A protein surface that mixes aliphatic and aromatic side chains with charged groups and exposed backbone poses a chemical problem: a binder must cover the nonpolar parts without stranding polar groups away from water. Here the surface belongs to a DUF952 domain-containing protein from Paenibacillus, and the binder is an antibody Fv.

Target sequence: MTIFHFVGQREWDKARGSKCYEPDSLKSEGFIHCCTRIQISGLARRLCEDQPNILLLEMDEALVKKRVIHEDLYGNNQLFPHIYGELNLDAVIGVYTVESAEGDQVTLTPCIDLL

Starting Fv: VH: QVQLVQSGAEVKKPGSSVKVSCKASGGTSHVPIFGWVRQAPGQGLEWVGSVNTVLDTANYARKFQGRVTITADKSSNIAYMELTSLRFEDTAVYYCARYLLSPFASIGSRSGSAAGVWGQGTTVTVSS VL: QSALTQPPSASGSPGQSVTISCTGTYNDVGRFNFVSWYQQHAGKVPKLMIFEVSKRKSGVPDRFSGSKSGNTASLTVSGLQAEDEADYYCSSYTDNPGSYVFGGGTKLTVL

Backbone model:
Amino acid sequence: MTIFHFVGQREWDKARGSKCYEPDSLKSEGFIHCCTRIQISGLARRLCEDQPNILLLEMDEALVKKRVIHEDLYGNNQLFPHIYGELNLDAVIGVYTVESAEGDQVTLTPCIDLL
Amino acid sequence: QVQLVQSGAEVKKPGSSVKVSCKASGGTSHVPIFGWVRQAPGQGLEWVGSVNTVLDTANYARKFQGRVTITADKSSNIAYMELTSLRFEDTAVYYCARYLLSPFASIGSRSGSAAGVWGQGTTVTVSS
Amino acid sequence: QSALTQPPSASGSPGQSVTISCTGTYNDVGRFNFVSWYQQHAGKVPKLMIFEVSKRKSGVPDRFSGSKSGNTASLTVSGLQAEDEADYYCSSYTDNPGSYVFGGGTKLTVL
């Protein structure tokens, strides 16, 4: 199954120089926030309002070494995937620039220089 | 839906301790953050503390530091609040709550901003 | 420790609008969008109405709205109904250390 993670460009640039990706949510909440393909537009719309230069990581769930749990921690009757530990970078199969998000549509541009 | 069910009312003497339990049931998700809030008779809501069940960390209001211990049993999805050296002013209803997480917390934001589900409350009466 | 300041009471007639303020500091209200609002009817448990300043909990009527300006958050109840008579509390999260604070509460009377 394919799962996705939003990350700032500066944060991803730092992670690519390391063995693994450890976002601040691991320290503050204990897991990495992810979403499924159909959940991308709803999250992108909110995040693009708040920040520029957002990337979307595409991951093969079968390649993620830490436990992935699909669960409703937000009380909105949706199951979101969460990674309970650091992300091994070889699970990342795609990186996209989030160009825009309006309504149910999101515009993604592949950022190919990193696989 | 997650429901929170608390242990029954307690009557205690000054100087003793009380341990209140809070069991989450009725959902498939574990409770990542249990909070405790009290309300003395005729008074407002007062935050006591919380426990993060994923990180095994607790935070307490300064007023209760040294007298309160908040723990959770992850396998049973039960949280506990123990308050020691009880005083008359500790007489209150003690609520447990499940704090919400935000799905928008992937970049530079934080979850746990609000107590989304509340237990029925546990009355603790301190009297001689 | 920071306290959130609410007016002790507010009132309005059916159909009118009432706004309840919640004033704190930059670190507990102004800096982040972590203010939430709770309704408590007499003898009942509190109920979450608004979280993250302006987001309504599922099932809360859209006549309840939240906003923030500077270090002051506001709850507005429009189209007042008799059932809105309750105590209302604001709350905020601070991230150093991870702690919460409540306002003193506002008793809303529907005249």

Nothing is measured in the laboratory: all structures and effects are computational predictions. Numbering runs sequentially along each chain, and antibody residues are marked heavy or light. Each trial modifies the current lead, initially the starting Fv, which has no reliably modelled position on the target.

## Trial 1: heavy 52 and 101

Heavy N52->L in CDR-H2 is paired with heavy L101->K in CDR-H3. Neither original residue has contacts that can be assigned. Predicted affinity is lower, and the starting Fv is kept. The variant also lacks a dependable placement, so the cost of trading an amide for a hydrocarbon cannot be separated from that of adding a charge.

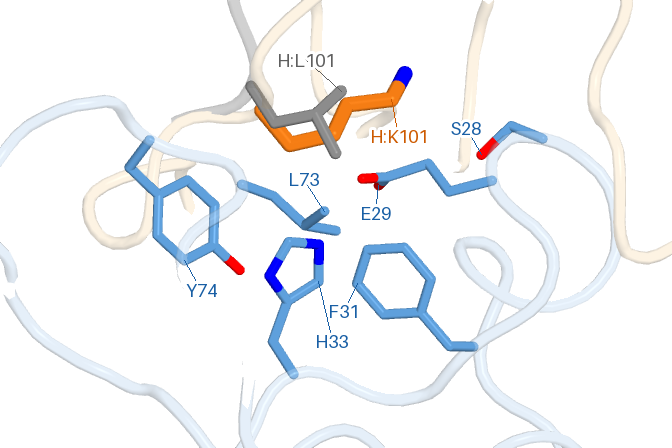
Heavy L101->K near target E29, F31, L73 and Y74; in the close-ups, old side chains are gray, new ones orange and target residues blue. Here and below, any dashes link polar atoms that lie close in one sampled model; only those that persist from model to model count as bonds in the text.

## Trial 2: heavy 55, 104 and 106

This trial combines heavy L55->E in CDR-H2 with heavy F104->H and S106->T in CDR-H3, again at positions without known partners. Computed binding goes down, and the set is dropped. The complex remains undefined. Two nonpolar side chains become polar, which might remove useful packing surface, but no contacts are available to support this.

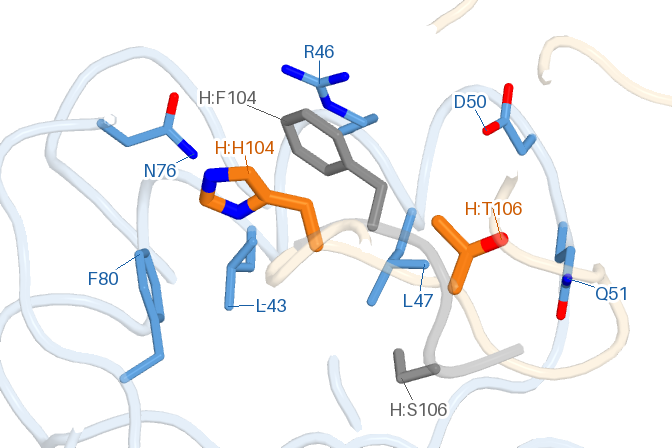
Heavy F104->H and S106->T with target L43, R46, L47 and D50.

## Trial 3: heavy 55 and 100, light 55

Heavy L55->Y and L100->F replace leucines with aromatic rings, while light K55->R preserves a positive charge in CDR-L2. What the original residues touch is unknown. The combination is expected to reduce affinity and is not retained. With no credible arrangement emerging, the decline has no structural explanation.

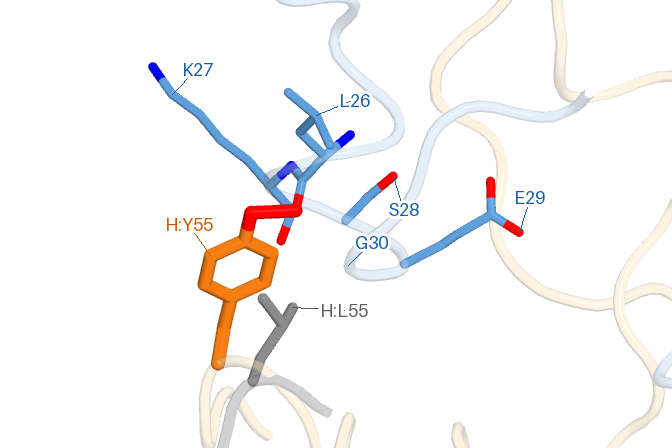
Heavy L55->Y beside target residues L26 to G30.

## Trial 4: heavy 103 and 104

Heavy P103->F and F104->W enlarge neighboring CDR-H3 residues whose contacts are undetermined. Predicted affinity is lower, leaving the starting Fv as the current lead. The binding mode is still unresolved; added bulk and the loss of proline's backbone constraint are both possible causes.

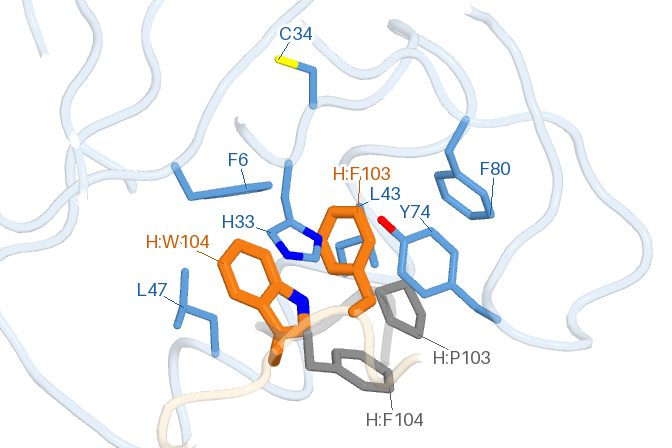
Heavy P103->F and F104->W with target H33, L43, Y74 and F80.

## Trial 5: heavy 30 and 104

Heavy H30->R lengthens a CDR-H1 side chain and gives it a firm positive charge, and heavy F104->Y adds a hydroxyl. Neither old residue has an identifiable partner. Computed binding goes up, and this variant becomes the current lead.

A defined interface now appears. Heavy R30 forms a salt bridge with target E71 and both hydrogen-bonds to and rests against target Y84, while heavy Y104 lies against L43 and R46 of a target helix. Arginine plausibly suits its site because it offers both a charged tip and a flat surface for an aromatic neighbor. Either substitution, or both, could account for the gain.

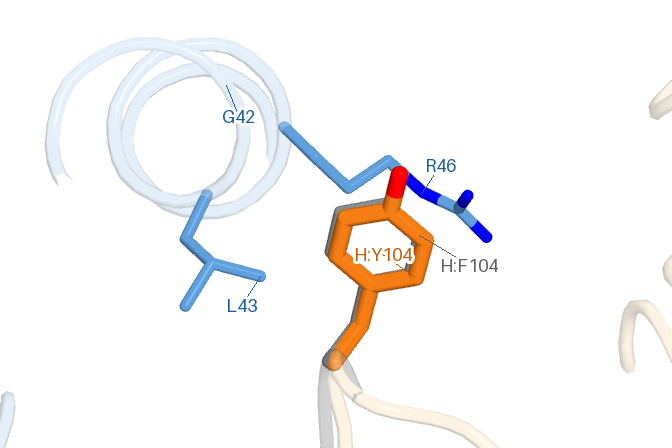
Heavy F104->Y beside target G42, L43 and R46.

## Trial 6: heavy 105, light 98

Heavy A105->G removes a methyl group that sits against target H33. Light G98->F adds a ring at a CDR-L3 position with no persistent contact. Predicted affinity is essentially unchanged, and neither is adopted.

Heavy G105 only grazes target S25, E29 and H33, and light F98 brushes target S28. Heavy R98 and S106 gain hydrogen bonds to the backbone of target L73 and F6, respectively, but target L73 loses its packing with heavy P32 and its backbone hydrogen bond with heavy L101. These shifts may cancel.

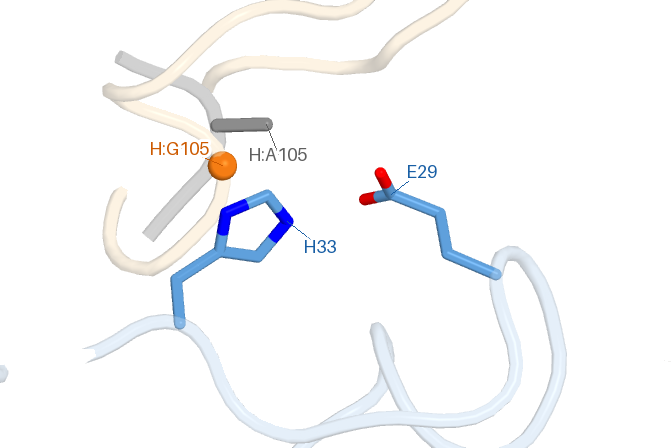
Heavy A105->G with target E29 and H33.

## Trial 7: heavy 103, light 33

Heavy P103->A alters a residue nestled against target L43, Y74 and F80. It comes with light N33->L in CDR-L1, where the asparagine only just reaches target R46. The pair is expected to reduce affinity and is discarded.

The Fv can no longer be placed with confidence. Proline probably both fills a nonpolar patch and shapes the loop, which alanine would do less well, although the light substitution may contribute.

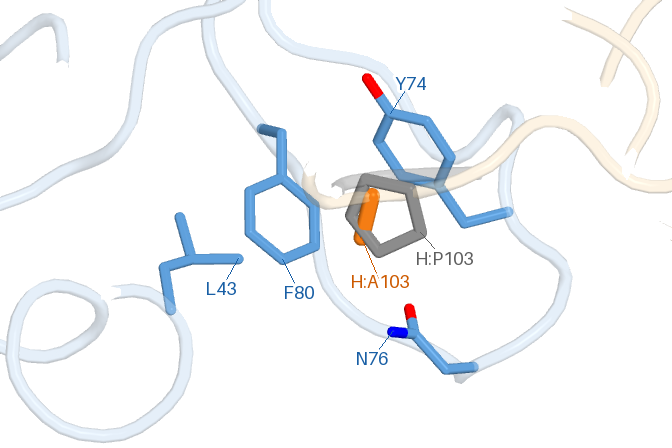
Heavy P103->A with target L43, Y74, N76 and F80.

## Trial 8: heavy 28, light 32 and 98

Heavy T28->N, light F32->Y and light G98->F all affect loop residues that make no consistent contact. Computed binding stays about level, so the current lead stands.

Heavy N28 skims target L79, and the two light residues remain unengaged, which may explain the lack of effect. The loss of two interactions, heavy S29 with the backbone of target D72 and the salt bridge from light E52 to target R46, brings no evident net penalty.

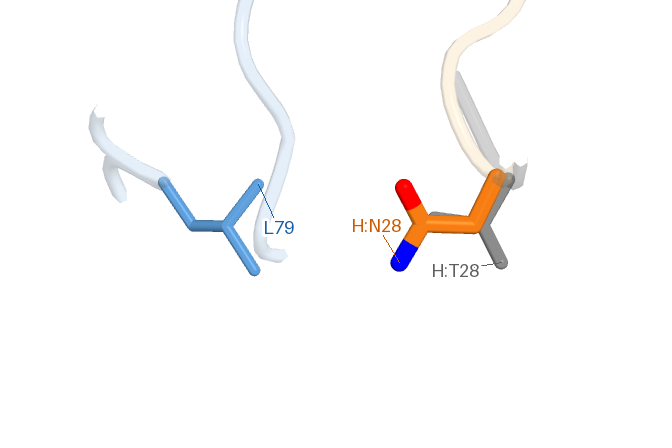
Heavy T28->N near target L79.

## Trial 9: heavy 100, 103 and 107

Three CDR-H3 residues change: heavy L100->K, P103->S and I107->R. The leucine covers target Y74 and G75, the proline meets target L43, Y74 and F80, and the isoleucine sits among target F6, V7, L47, Q51 and I54. Predicted affinity is far lower, and the variant is rejected.

The defined binding mode disappears. Placing two charges and a hydroxyl against largely nonpolar surfaces likely costs hydration without supplying compensating partners, though the individual contributions are unknown.

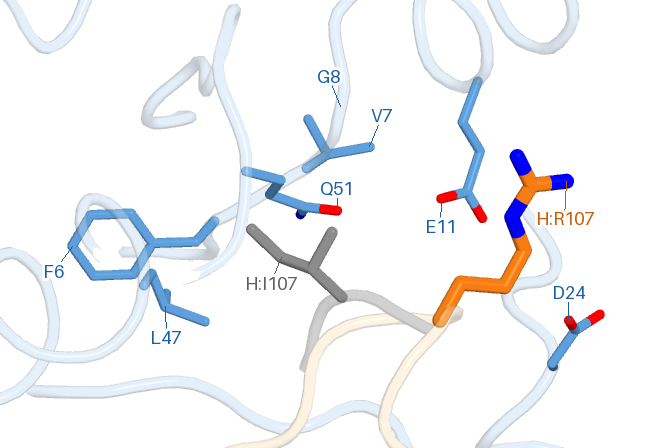
Heavy I107->R with target F6, V7, L47 and Q51.

## Trial 10: heavy 107, light 93

Heavy I107->L moves the branch point of the side chain lodged among target F6, V7, L47, Q51 and I54. Light Y93->D changes a CDR-L3 residue with no regular partner. Together they are expected to enhance affinity, and both are carried forward.

Heavy L107 keeps target V7, Q51 and I54, while light D93 makes no lasting contact. Elsewhere, heavy R30 meets target L73, light P97 meets target S28, and the heavy S111 backbone hydrogen-bonds to target E29. The benefit may come from this resettling, since leucine itself touches less than isoleucine did.

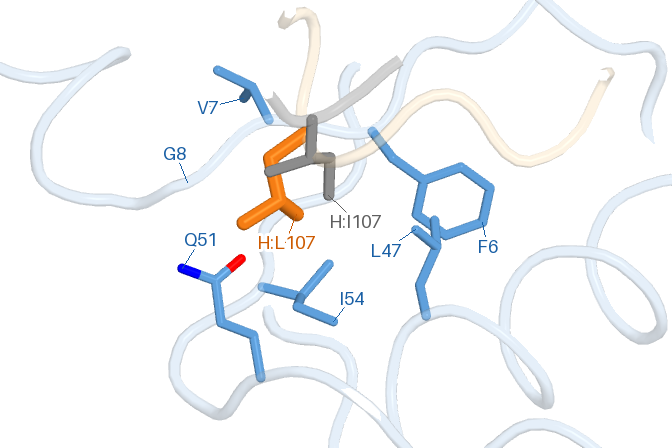
Heavy I107->L with target F6, V7, L47, Q51 and I54.

## Trial 11: heavy 28, 32 and 114

Heavy T28->N and P32->V in CDR-H1 accompany heavy A114->R in CDR-H3. Of the old residues, only the proline engages the target, at L73. Computed binding goes up, and all three enter the current lead.

Heavy V32 preserves the nonpolar contact, heavy N28 stays unengaged, and heavy R114 hydrogen-bonds to the backbone of target Y74. Target E29 gains a backbone hydrogen bond from heavy N52 and packing from heavy L101, while heavy R30 leaves target L73. The added bonds to target backbone are a plausible source of the gain.

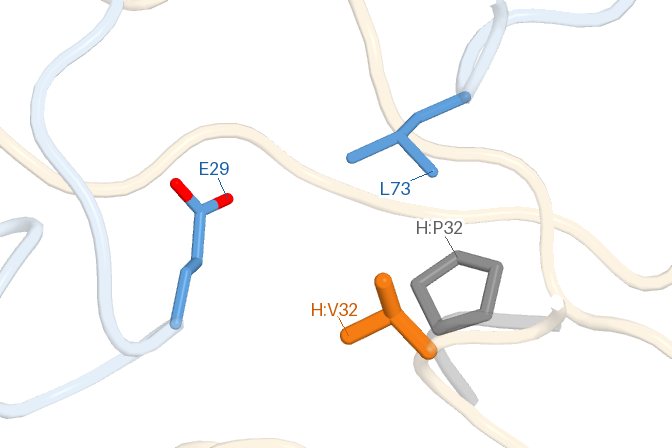
Heavy P32->V with target E29 and L73.

## Trial 12: heavy 31, light 98 and 99

Heavy V31->F in CDR-H1 joins light G98->F and S99->T in CDR-L3, all at positions without sustained contact. Predicted affinity is lower, and the current lead is retained.

Only light F98 reaches the target, at S28 and E29, and those residues lose their packing with heavy R110 and L101, respectively. The ring may compete with CDR-H3 here. However, heavy R30, P103 and L107 all gain packing, so the contacts do not clearly explain the decline.

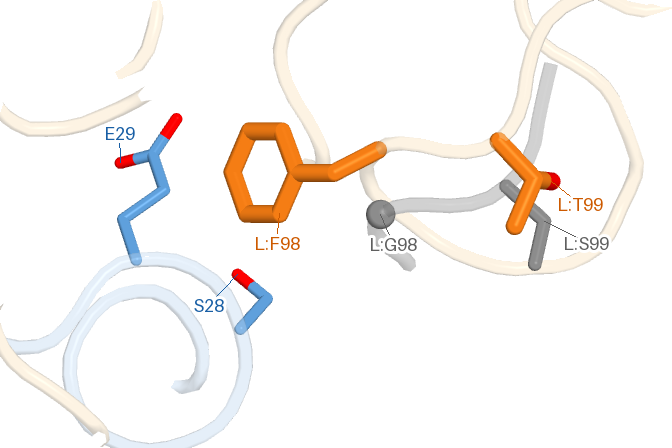
Light G98->F and S99->T with target S28 and E29.

## Trial 13: heavy 110 and 115, light 98

Heavy R110->H shortens a CDR-H3 side chain that leans on target S28. Heavy A115->P and light G98->F change residues with no stable contact. The set is expected to enhance affinity and becomes the current lead.

None of the new residues holds onto the target. Heavy N28 gains a hydrogen bond to the backbone of target D72, heavy R30 meets target I69, and heavy P103 meets target L43. The backbone of heavy G108 and S111 loses its bonds to target D24, S25 and E29. An indirect effect on loop shape is possible. Light F98 has now appeared in neutral, unfavorable and favorable combinations, leaving its own role uncertain.

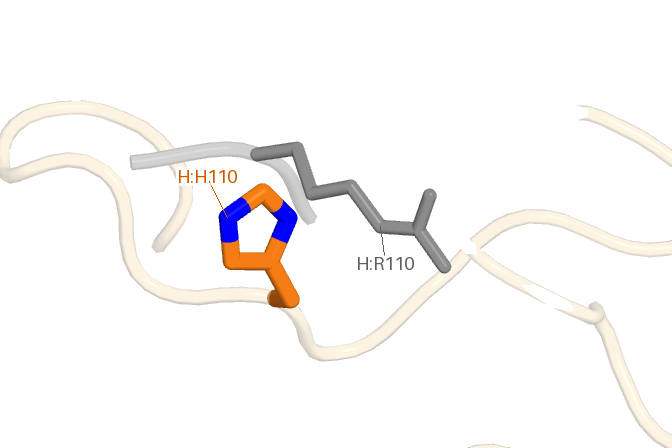
Heavy R110->H, with the previous binder overlaid on the new pose and no target residue near enough to draw.

## Trial 14: heavy 29 and 99

Heavy S29->A removes a CDR-H1 hydroxyl that currently has no steady partner, and heavy Y99->V shrinks a CDR-H3 residue in marginal contact with target L73. Predicted affinity is higher, and both are kept.

Heavy A29 remains unengaged and heavy V99 still just grazes target L73. Light K57 gains a hydrogen bond to the backbone of target G75, while heavy N28 loses its bond to target D72. This exchange does not by itself explain the improvement.

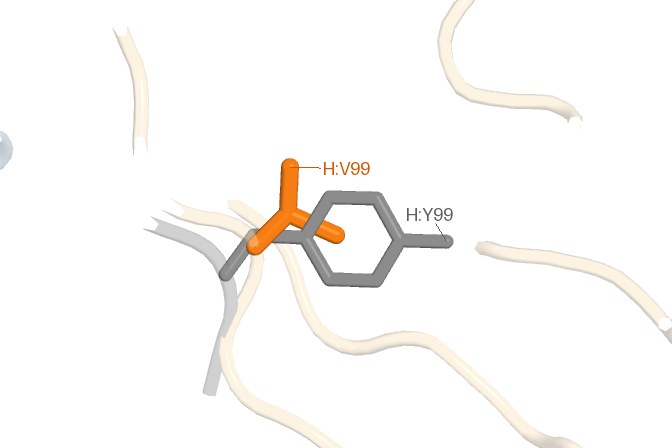
Heavy Y99->V, with no target residue close enough to show.

## The resulting design and the target's preferences

The variant from trial 14 is the best overall, with a confidently modelled interface and far higher predicted affinity than the starting Fv. It carries heavy T28->N, S29->A, H30->R, P32->V, Y99->V, F104->Y, I107->L, R110->H, A114->R and A115->P, plus light Y93->D and G98->F.

Final Fv: VH: QVQLVQSGAEVKKPGSSVKVSCKASGGNARVVIFGWVRQAPGQGLEWVGSVNTVLDTANYARKFQGRVTITADKSSNIAYMELTSLRFEDTAVYYCARVLLSPYASLGSHSGSRPGVWGQGTTVTVSS VL: QSALTQPPSASGSPGQSVTISCTGTYNDVGRFNFVSWYQQHAGKVPKLMIFEVSKRKSGVPDRFSGSKSGNTASLTVSGLQAEDEADYYCSSDTDNPFSYVFGGGTKLTVL

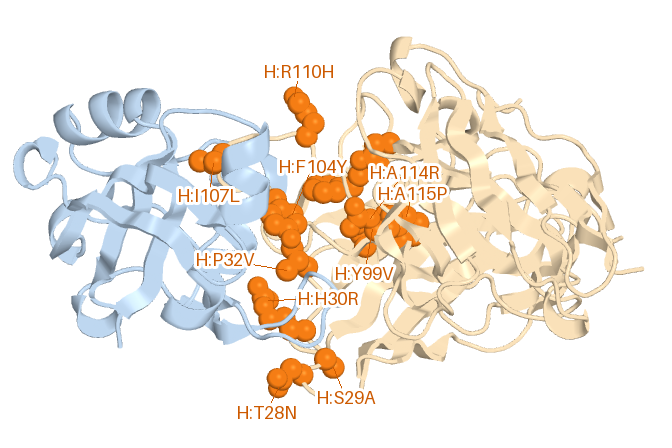
The final complex, with the target pale blue, the binder pale orange and side chains that differ from the start as orange spheres.

The predictions favor a largely nonpolar CDR-H3 at the center of the interface. Heavy L100 and L101 cover the target loop from L73 to G75, with heavy L101 also reaching target F31 and pairing with the backbone of target L73. Proline at heavy 103 fits against target L43, Y74 and F80, tyrosine at heavy 104 against target L43 and R46, and alanine at heavy 105 against target H33. Heavy 107 suits a branched aliphatic residue among target F6, V7, L47, Q51 and I54.

Around this core, the models favor arginine at heavy 30 for target E71 and Y84. Aliphatic heavy V32, V54 and L55 add packing on target L73, Y84 and S28 to G30. Heavy N52, heavy R98 and light K57 bond to the backbone of target E29, D72 and G75, respectively. Light E52 pairs with target R46, although light K55 leaves a like charge nearby.

The predictions argue against charged residues at heavy 100, 101 and 107, replacing heavy P103, and histidine or tryptophan at heavy 104. Each was tested only alongside other substitutions, so these cautions remain inferences.